Nanobody swaps against bacterial dihydrofolate reductase

Target, bacterial dihydrofolate reductase: MQISLIVAFTQNRVIGKNNQMPWHLPRDLAWFKRNTLNKPVIMGRKTFESIGRPLPNRSNIVLSRQPFVYEGVQWADSLQTALEFCRAAEEVMIIGGGELFKQSLPLADKLYLTEIQTALEGDTFFPEIDLDQWKIAEEEIVPADEKNAYACRFMVLEKIR

Starting nanobody, numbered sequentially rather than by an antibody scheme: QWQLVESGGGLVQAGGSLRLSCTASGFTIGGYEVGWYRQTAGNEREWVAFIEREGSTFYADSVKGRFTISRDNAKNTVYLQMNSLKPEDTAVYYCAAKRSLLSEGLHWGQGTPVTVSS

Backbone model:
């Protein structure tokens, strides 16, 4: 089973401010949907609450120390338990938030990164990564347009084993 | 100033129907994902249905086949048609809108109460 992280962050590594992302980028949403569809997704409770509903066509696993009962969601009390629920899957997608990314990055086999070509104020950050441990498998820079306020650098990184 | 206003709630007998409306002012609702949520006393709000910007609809298992979400962009309104109502559907119903899945948070309405009597 491949453990993957998927995240969008600014040039100064901001992933959120006040439990929200202060951007609207339909191109990044399409990238997210394309790479998570039909795969299990693991998220923290605050991330689930920000999304506000289960992601359709994906198994939704929510991490919380307290029991969490919500229609369309599997609860897990630890990352290890969440990963055990996914053992039959070829790939599991960790979608946030910041504490879960920090905890899971050492276990990750693959990273789906969107670097938003701006700097924004924020209070939650994506951890720095040691690029000597990662091979860039895919990379594309897409400019801003009328619906996407910022240019984006999309990357797929694979762990060098 | 952005507002969402719910209407159409009330008292109905089990097996009956209601149509809830969520009307937007200060923004164009067709550019947003819109969901209906409900809350019973002592519990957290739970998701009921949502409609994506492109029109795809999704429902909680507890309401599938009974509830239908739809959008009328000319009236800047999203509807929840509730059929075959059960006492368990008694709640305050809220609509909420957001630009995209991972963007800024939900914009909430004030809620409309629905009571289903046995």
């Amino acid at each position: 089973m491949q453990i993957s992280l998927i995240v969008a962050f600014t040039q100064n590594r901001v992933i959120g401010k006040n439990n929200q992302m202060p951007w609207h980028l339909p191109r990044d949403l399409a990238w997210f949907k394309r790479n998570t569809l039909n795969k299990p997704v693991i998220m923290g409770r605050k991330t689930f609450e920000s999304i506000g509903r289960p992601l359709p066509n994906r198994s939704n696993i929510v991490l919380s120390r307290q029991p969490f009962v919500y229609e369309g969601v599997q609860w897990a009390d630890s990352l290890q338990t969440a990963l055990e629920f996914c053992r039959a899957a070829e790939e599991v997608m960790i979608i946030g938030g910041g504490e879960l990314f920090k905890q899971s990055l050492p276990l990750a086999d693959k990273l789906y990164l969107t670097e938003i070509q701006t700097a924004l104020e924020g209070d939650t950050f994506f951890p720095e990564i040691d690029l000597d441990q990662w091979k860039i498998a895919e990379e594309e820079i897409v400019p801003a347009d009328e619906k996407n306020a910022y240019a984006c650098r999309f990357m797929v990184l694979e762990k060098i084993r | 100033q952005w507002q969402l206003v719910e209407s159409g709630g009330g008292l109905v007998q089990a097996g009956g129907s209601l149509r809830l409306s969520c009307t937007a002012s200060g923004f164009t609702i067709g550019g947003y994902e819109v969901g209906w949520y409900r809350q019973t006393a002592g519990n957290e709000r739970e998701w009921v249905a949502f409609i994506e910007r492109e029109g795809s609809t999704f429902y909680a298992d507890s309401v599938k086949g009974r509830f239908t979400i739809s959008r009328d962009n000319a009236k800047n309104t999203v509807y929840l048609q509730m059929n075959s109502l059960k006492p368990e559907d008694t709640a305050v119903y809220y609509c909420a809108a957001k630009r995209s899945l991972l963007s800024e948070g939900l914009h909430w309405g004030q809620g409309t109460p629905v009571t289903v009597s046995s």

Every structure and every verdict on binding here comes from computation, not measurement.

1. Would replacing the starting nanobody with the S100R variant improve our hit? Prediction: No, a large setback. In CDR3, S100 only grazes target H24 and L29, and with arginine there the model finds no reliable binding pose. The site may lack room for a long, charged side chain. The starting sequence remains the working design.

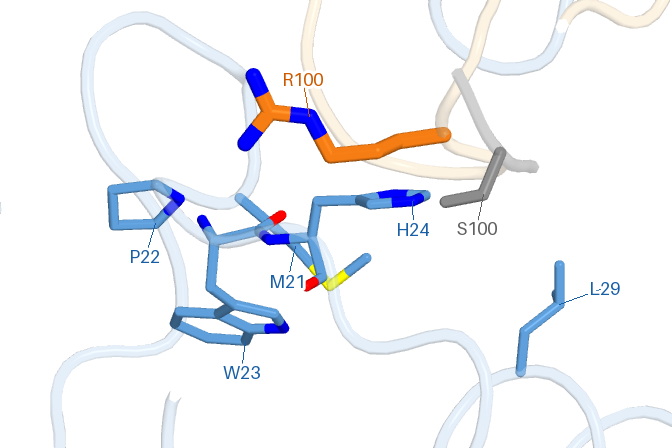
S100R near target W23, H24 and L29, with the old side chain gray, the new one orange and target residues blue. Dashes in these pictures mark polar contacts in a single prediction; the text counts only contacts that most of the models share.

2. Would G31D/R53F strengthen the binder's grip? Prediction: Yes, it strengthens binding. Binder position 31, in CDR1, has no stable contact before or after. In CDR2, R53 gives up a hydrogen bond to target H24, and F53 finds no steady partner. The backbone of binder R99 now bonds to that histidine, but the contacts do not clearly explain the gain. Both swaps are kept.

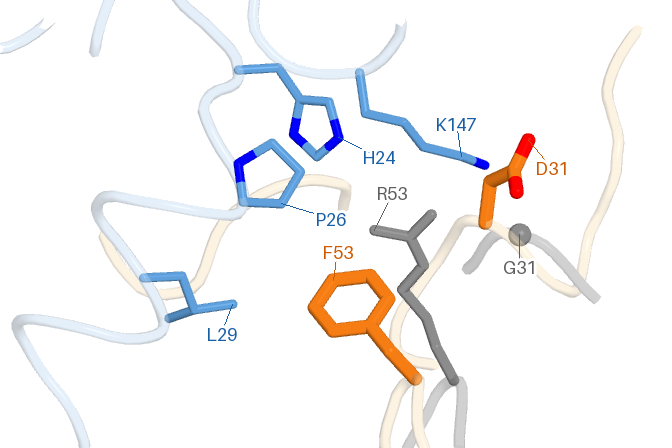
G31D/R53F with target H24, P26, L29 and K147.

3. Is E33D/E54D favourable or unfavourable for binding? Prediction: Favourable. Both acids shorten by one carbon and keep their salt bridges, CDR1 position 33 to target R53 and CDR2 position 54 to target K33. Binder D31 now rests against target P26 and K147, and binder E46 leaves the like-charged target E71. Shorter acids may seat the nanobody better, though neither is tested alone. Both carry forward.

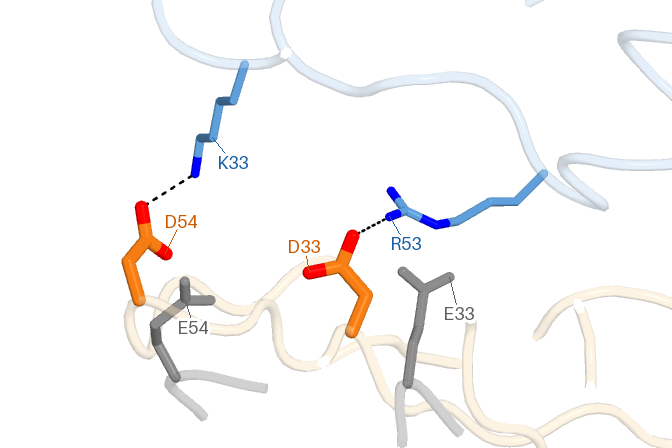
E33D/E54D with target K33 and R53.

4. Is E52N bad news for binding? Prediction: Yes, very bad news. E52 in CDR2 forms salt bridges with target K33 and R53, whereas the variant cannot be placed with confidence. Asparagine is shorter and neutral, so the charge or reach of glutamate probably matters here. E52 stays.

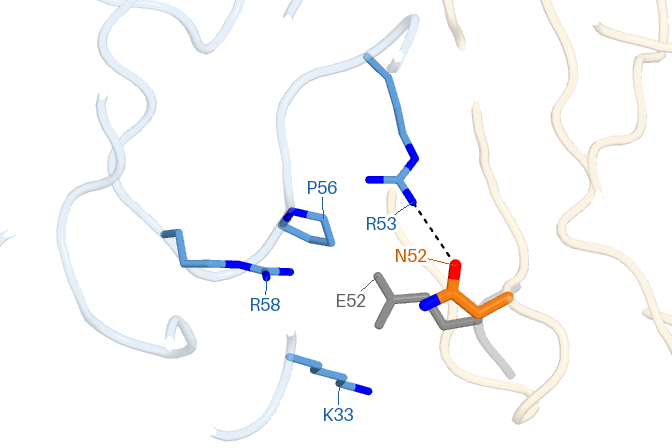
E52N with target K33, R53, P56 and R58.

5. Is E104G likely to strengthen binding? Prediction: No, probably neutral. E104 in CDR3 lies against target N19 and Q20 and hydrogen-bonds to the latter. Glycine keeps only the backbone-to-backbone bond with target N19. The side chain looks dispensable, although new contacts, such as binder S56 with target K33, may compensate. The swap is not kept.

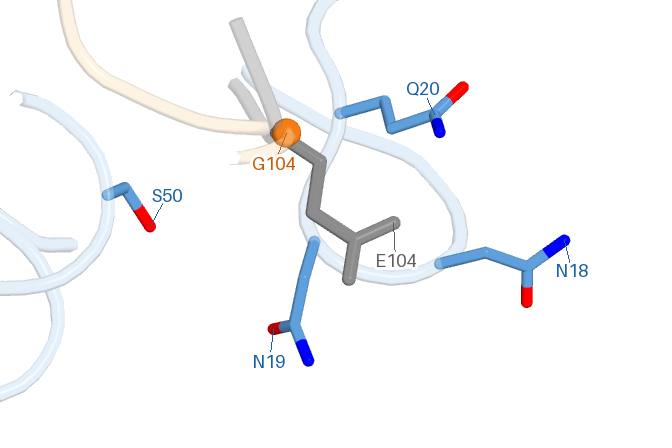
E104G with target N18, N19, Q20 and S50.

6. What happens to binding if we go with D33R/F50W? Prediction: It gets much weaker. Binder D33 pairs with target R53 while F50, in CDR2, leans on that same arginine. The variant has no convincing pose. Charge repulsion and crowding by tryptophan are both plausible causes, and both swaps are dropped.

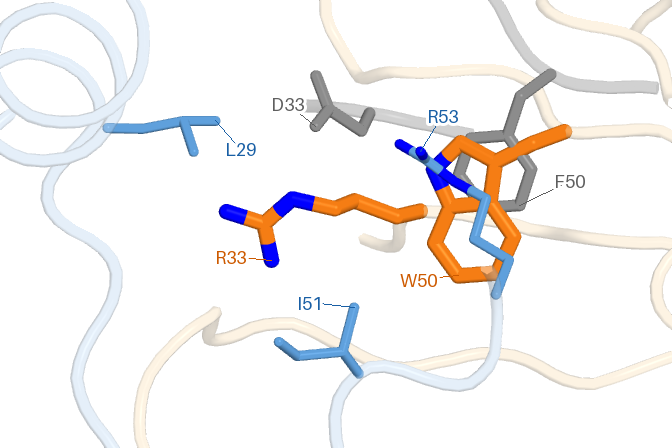
D33R/F50W with target L29, I51 and R53.

7. Would trading the working design for the E104S variant improve our hit? Prediction: No, a setback. Serine still touches target Q20 and bonds to the backbone of target M21, but loses the backbone bond with target N19. Glutamate and glycine both make that bond, so the cost may come from a shift in the loop. E104 stays.

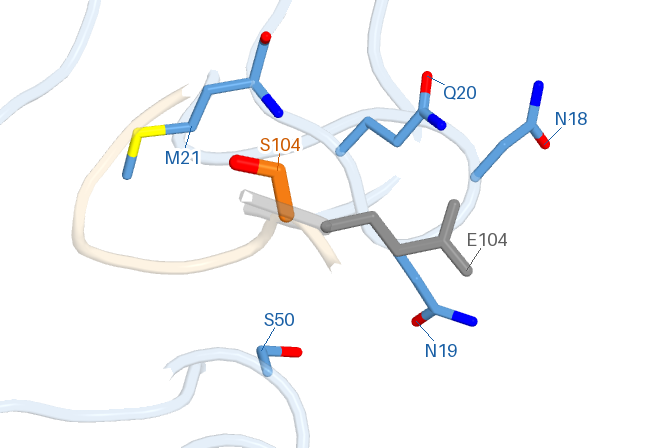
E104S with target N19, Q20 and M21.

8. Would F53P/F58Y tighten the binder's grip? Prediction: No, it weakens the grip greatly. In the working design, binder F53 now lies against target L29, A30 and K33, while proline holds no lasting contact. Either ring at binder position 58 meets target P56. This points to lost packing or a distorted CDR2 from proline, without isolating it. Neither swap is kept.

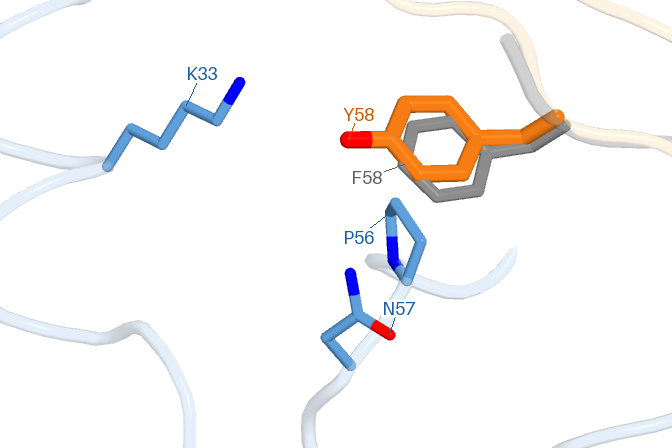
F58Y with target K33, P56 and N57.

9. Is R99Y favourable or unfavourable for binding? Prediction: Favourable. R99 in CDR3 touches and hydrogen-bonds to target H24, whereas tyrosine settles against target P22. Binder K98 also gains a hydrogen bond to target S50, and binder L102 reaches target A8. Aromatic rings pack well against proline, which may explain the gain along with the loop's adjustment. Y99 joins the working design.

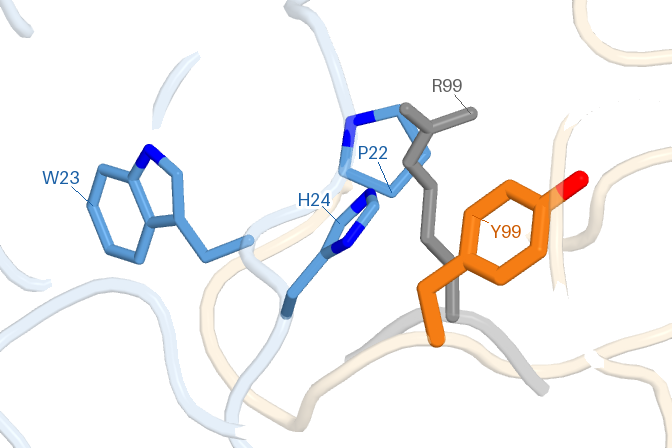
R99Y with target P22, W23 and H24.

10. Is L102D/G105F bad news for binding? Prediction: Yes, it is bad news. In CDR3, L102 sits among target A8, I15, W23 and I116, and the G105 backbone bonds to target S50. Both replacements merely brush that serine. Aspartate probably suits the nonpolar patch poorly, and phenylalanine may restrict the loop. The pair is discarded.

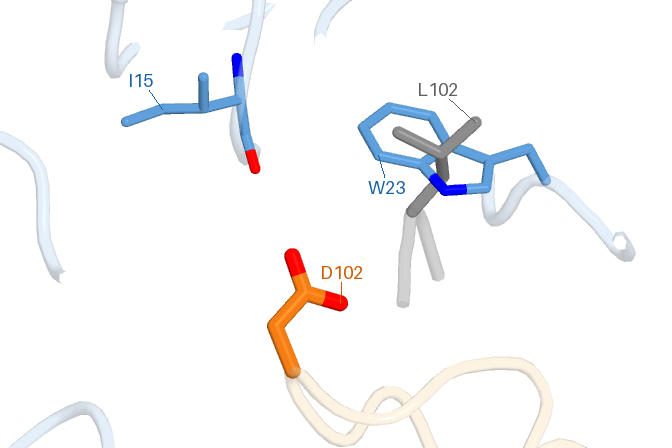
L102D with target I15 and W23, the old binder overlaid on the new pose.

11. Is F53R/F58D likely to strengthen binding? Prediction: No, it probably weakens it greatly. Arginine at binder position 53 leaves target L29, A30 and K33 for target H24, while binder D58 still touches target P56. The whole pose shifts. As in round 8, losing the ring against the helix is a plausible cause, but again a second swap comes with it. Both phenylalanines stay.

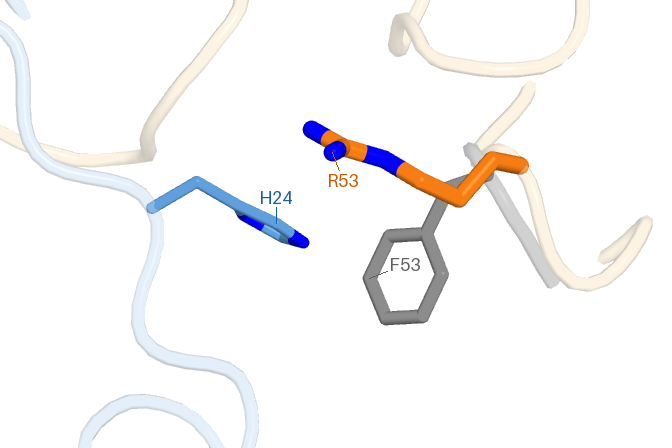
F53R with target H24, the old binder overlaid on the new pose.

12. What happens to binding with L101Y/L102P? Prediction: It improves. In CDR3, L101 touches only target F32, while tyrosine spans target L29, F32, I51 and L55 and hydrogen-bonds to target R53. Binder P102 leaves leucine's nonpolar patch for target T47 and I51, with a backbone bond to target S50. The aromatic ring may fill the site better while proline steadies the loop, but their shares are unknown. Both carry forward.

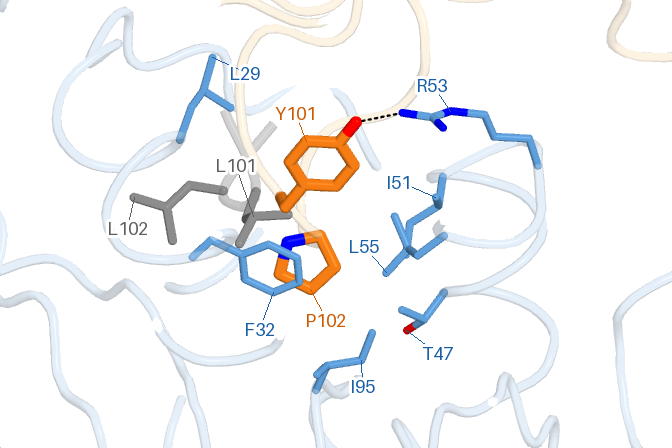
L101Y/L102P with target L29, F32, T47, I51, R53 and L55, the old binder overlaid on the new pose.

13. Would moving to the Y101L/P102F variant improve our hit? Prediction: No, a large setback. Binder L101 keeps none of tyrosine's packing or its hydrogen bond, and binder F102 meets target I15 instead of T47, S50 and I51. Binder G105 also loses its backbone bond with target N19, suggesting that CDR3 is seated differently. The working design is unchanged.

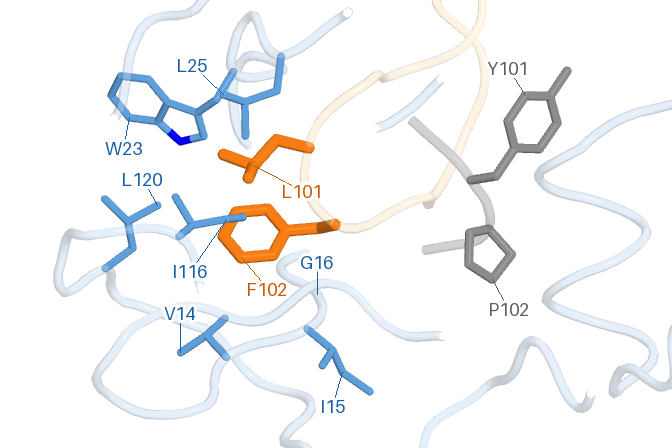
Y101L/P102F with target I15, W23 and I116, the old binder overlaid on the new pose.

14. Would D54L/G105D strengthen the binder's hold? Prediction: No, it weakens it severely. Binder D54 forms a salt bridge with target K33, and binder G105 bonds backbone to backbone with target N19. No dependable pose emerges for the variant. Leucine cannot supply the charge, and aspartate is less flexible than glycine, so either could be responsible. Neither is kept.

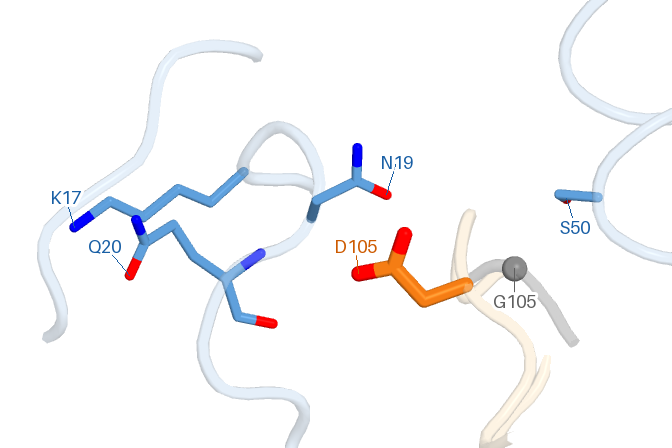
G105D with target K17, N19, Q20 and S50.

15. Is E104L/G105D favourable or unfavourable for binding? Prediction: Neither; it looks neutral. Binder position 104 moves from target M21 to P22 and W23, and binder position 105 gives up its bond with target N19. Both new residues hydrogen-bond to target S50, the leucine through its backbone. This casts suspicion on D54L in round 14, although E104L could be compensating for G105D here. The pair is not adopted.

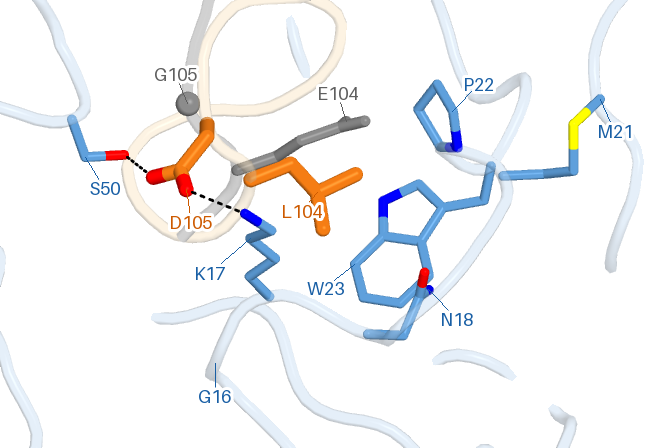
E104L/G105D with target M21, P22, W23 and S50.

16. Is Y99R/Y101R bad news for binding? Prediction: Yes, very bad news. Where binder Y99 rests on target H24, arginine adds hydrogen bonds to it and to the backbone of target W23. Binder R101 gains a salt bridge with target D28 but abandons target I51, R53 and L55, and binder Y32 slips off target P26 and L29. The new polar bonds probably cannot repay the cost of putting charge in a largely nonpolar site. Both tyrosines stay.

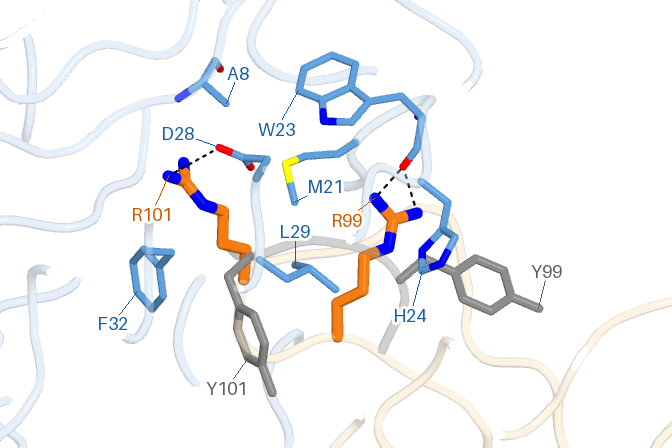
Y99R/Y101R with target W23, H24, D28, L29 and F32.

17. Is D31L/D33R likely to strengthen binding? Prediction: No, it probably weakens it sharply. Binder D31 touches target P26 and pairs with target K147, while binder D33 now only skims target L29 and R53. The variant yields no trustworthy pose. D33R also appears in round 6, hinting at repulsion from target R53, though losing the lysine salt bridge may contribute. Both acids stay.

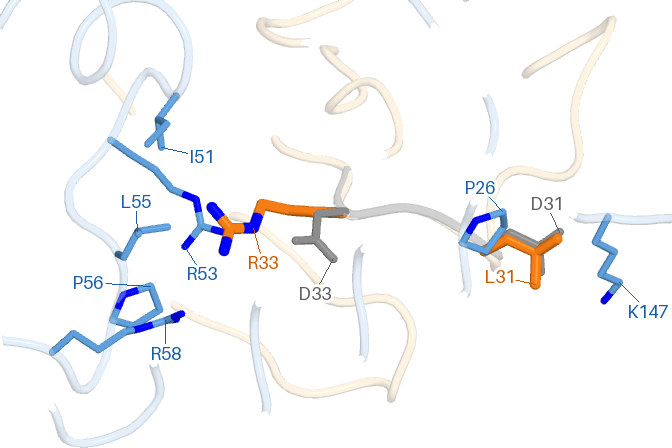
D31L/D33R with target P26, R53 and K147, the variant overlaid on the earlier design's pose.

18. What happens to binding if we go with Y32N/F50L? Prediction: It gets weaker. Y32 in CDR1 covers target P26 and L29, whereas asparagine scarcely reaches target H24 and L29. Binder L50 still meets target R53 and adds target P56, but binder E52 loses its bridge to that arginine. Framework Y37 also loses its bond to target G52, and framework W47 its contact with target P54. The larger rings may support their neighbours as well as packing directly. Neither swap is kept.

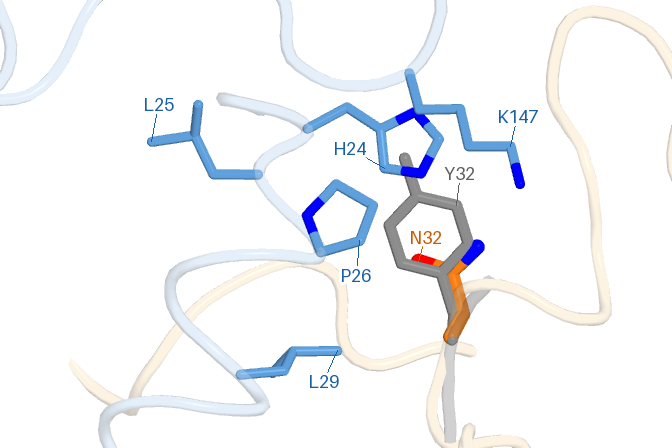
Y32N with target H24, P26 and L29.

The best design overall comes from round 12 and carries G31D/E33D/R53F/E54D/R99Y/L101Y/L102P. It is predicted to bind far better than the starting nanobody, with a confidently modelled interface.

Final sequence: QWQLVESGGGLVQAGGSLRLSCTASGFTIGDYDVGWYRQTAGNEREWVAFIEFDGSTFYADSVKGRFTISRDNAKNTVYLQMNSLKPEDTAVYYCAAKYSYPSEGLHWGQGTPVTVSS

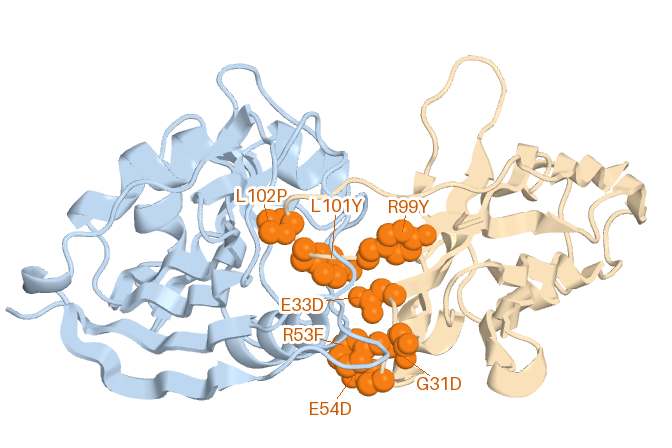
The final complex, with the target pale blue, the binder pale orange and side chains that differ from the start as orange spheres.

The predictions favour acids facing this target's basic residues: binder E52 between target K33 and R53, binder D54 at target K33, binder D31 at target K147 and binder D33 near target R53. The evidence is clearest for E52, the only one of these changed alone.

They also favour aromatic packing. Binder F53 and Y32 lie along the target helix around L29, and binder Y101 spans target L29, F32, I51 and L55, with proline next to it at 102. Tyrosine outperforms arginine at binder position 99. Binder Y37, W47, F50 and F58 cover the target loop from G52 to P56. Binder position 104 is more forgiving, accepting glycine, or leucine alongside D105, though serine is predicted to cost binding.

The predictions argue against neutralising binder E52, and against arginine at binder position 100. From paired swaps, they also discourage arginine at binder positions 33, 53 and 101, and trading the rings that face the helix for smaller side chains. Extra hydrogen bonds or salt bridges are not enough to improve predicted binding when well-fitted packing is lost along the way.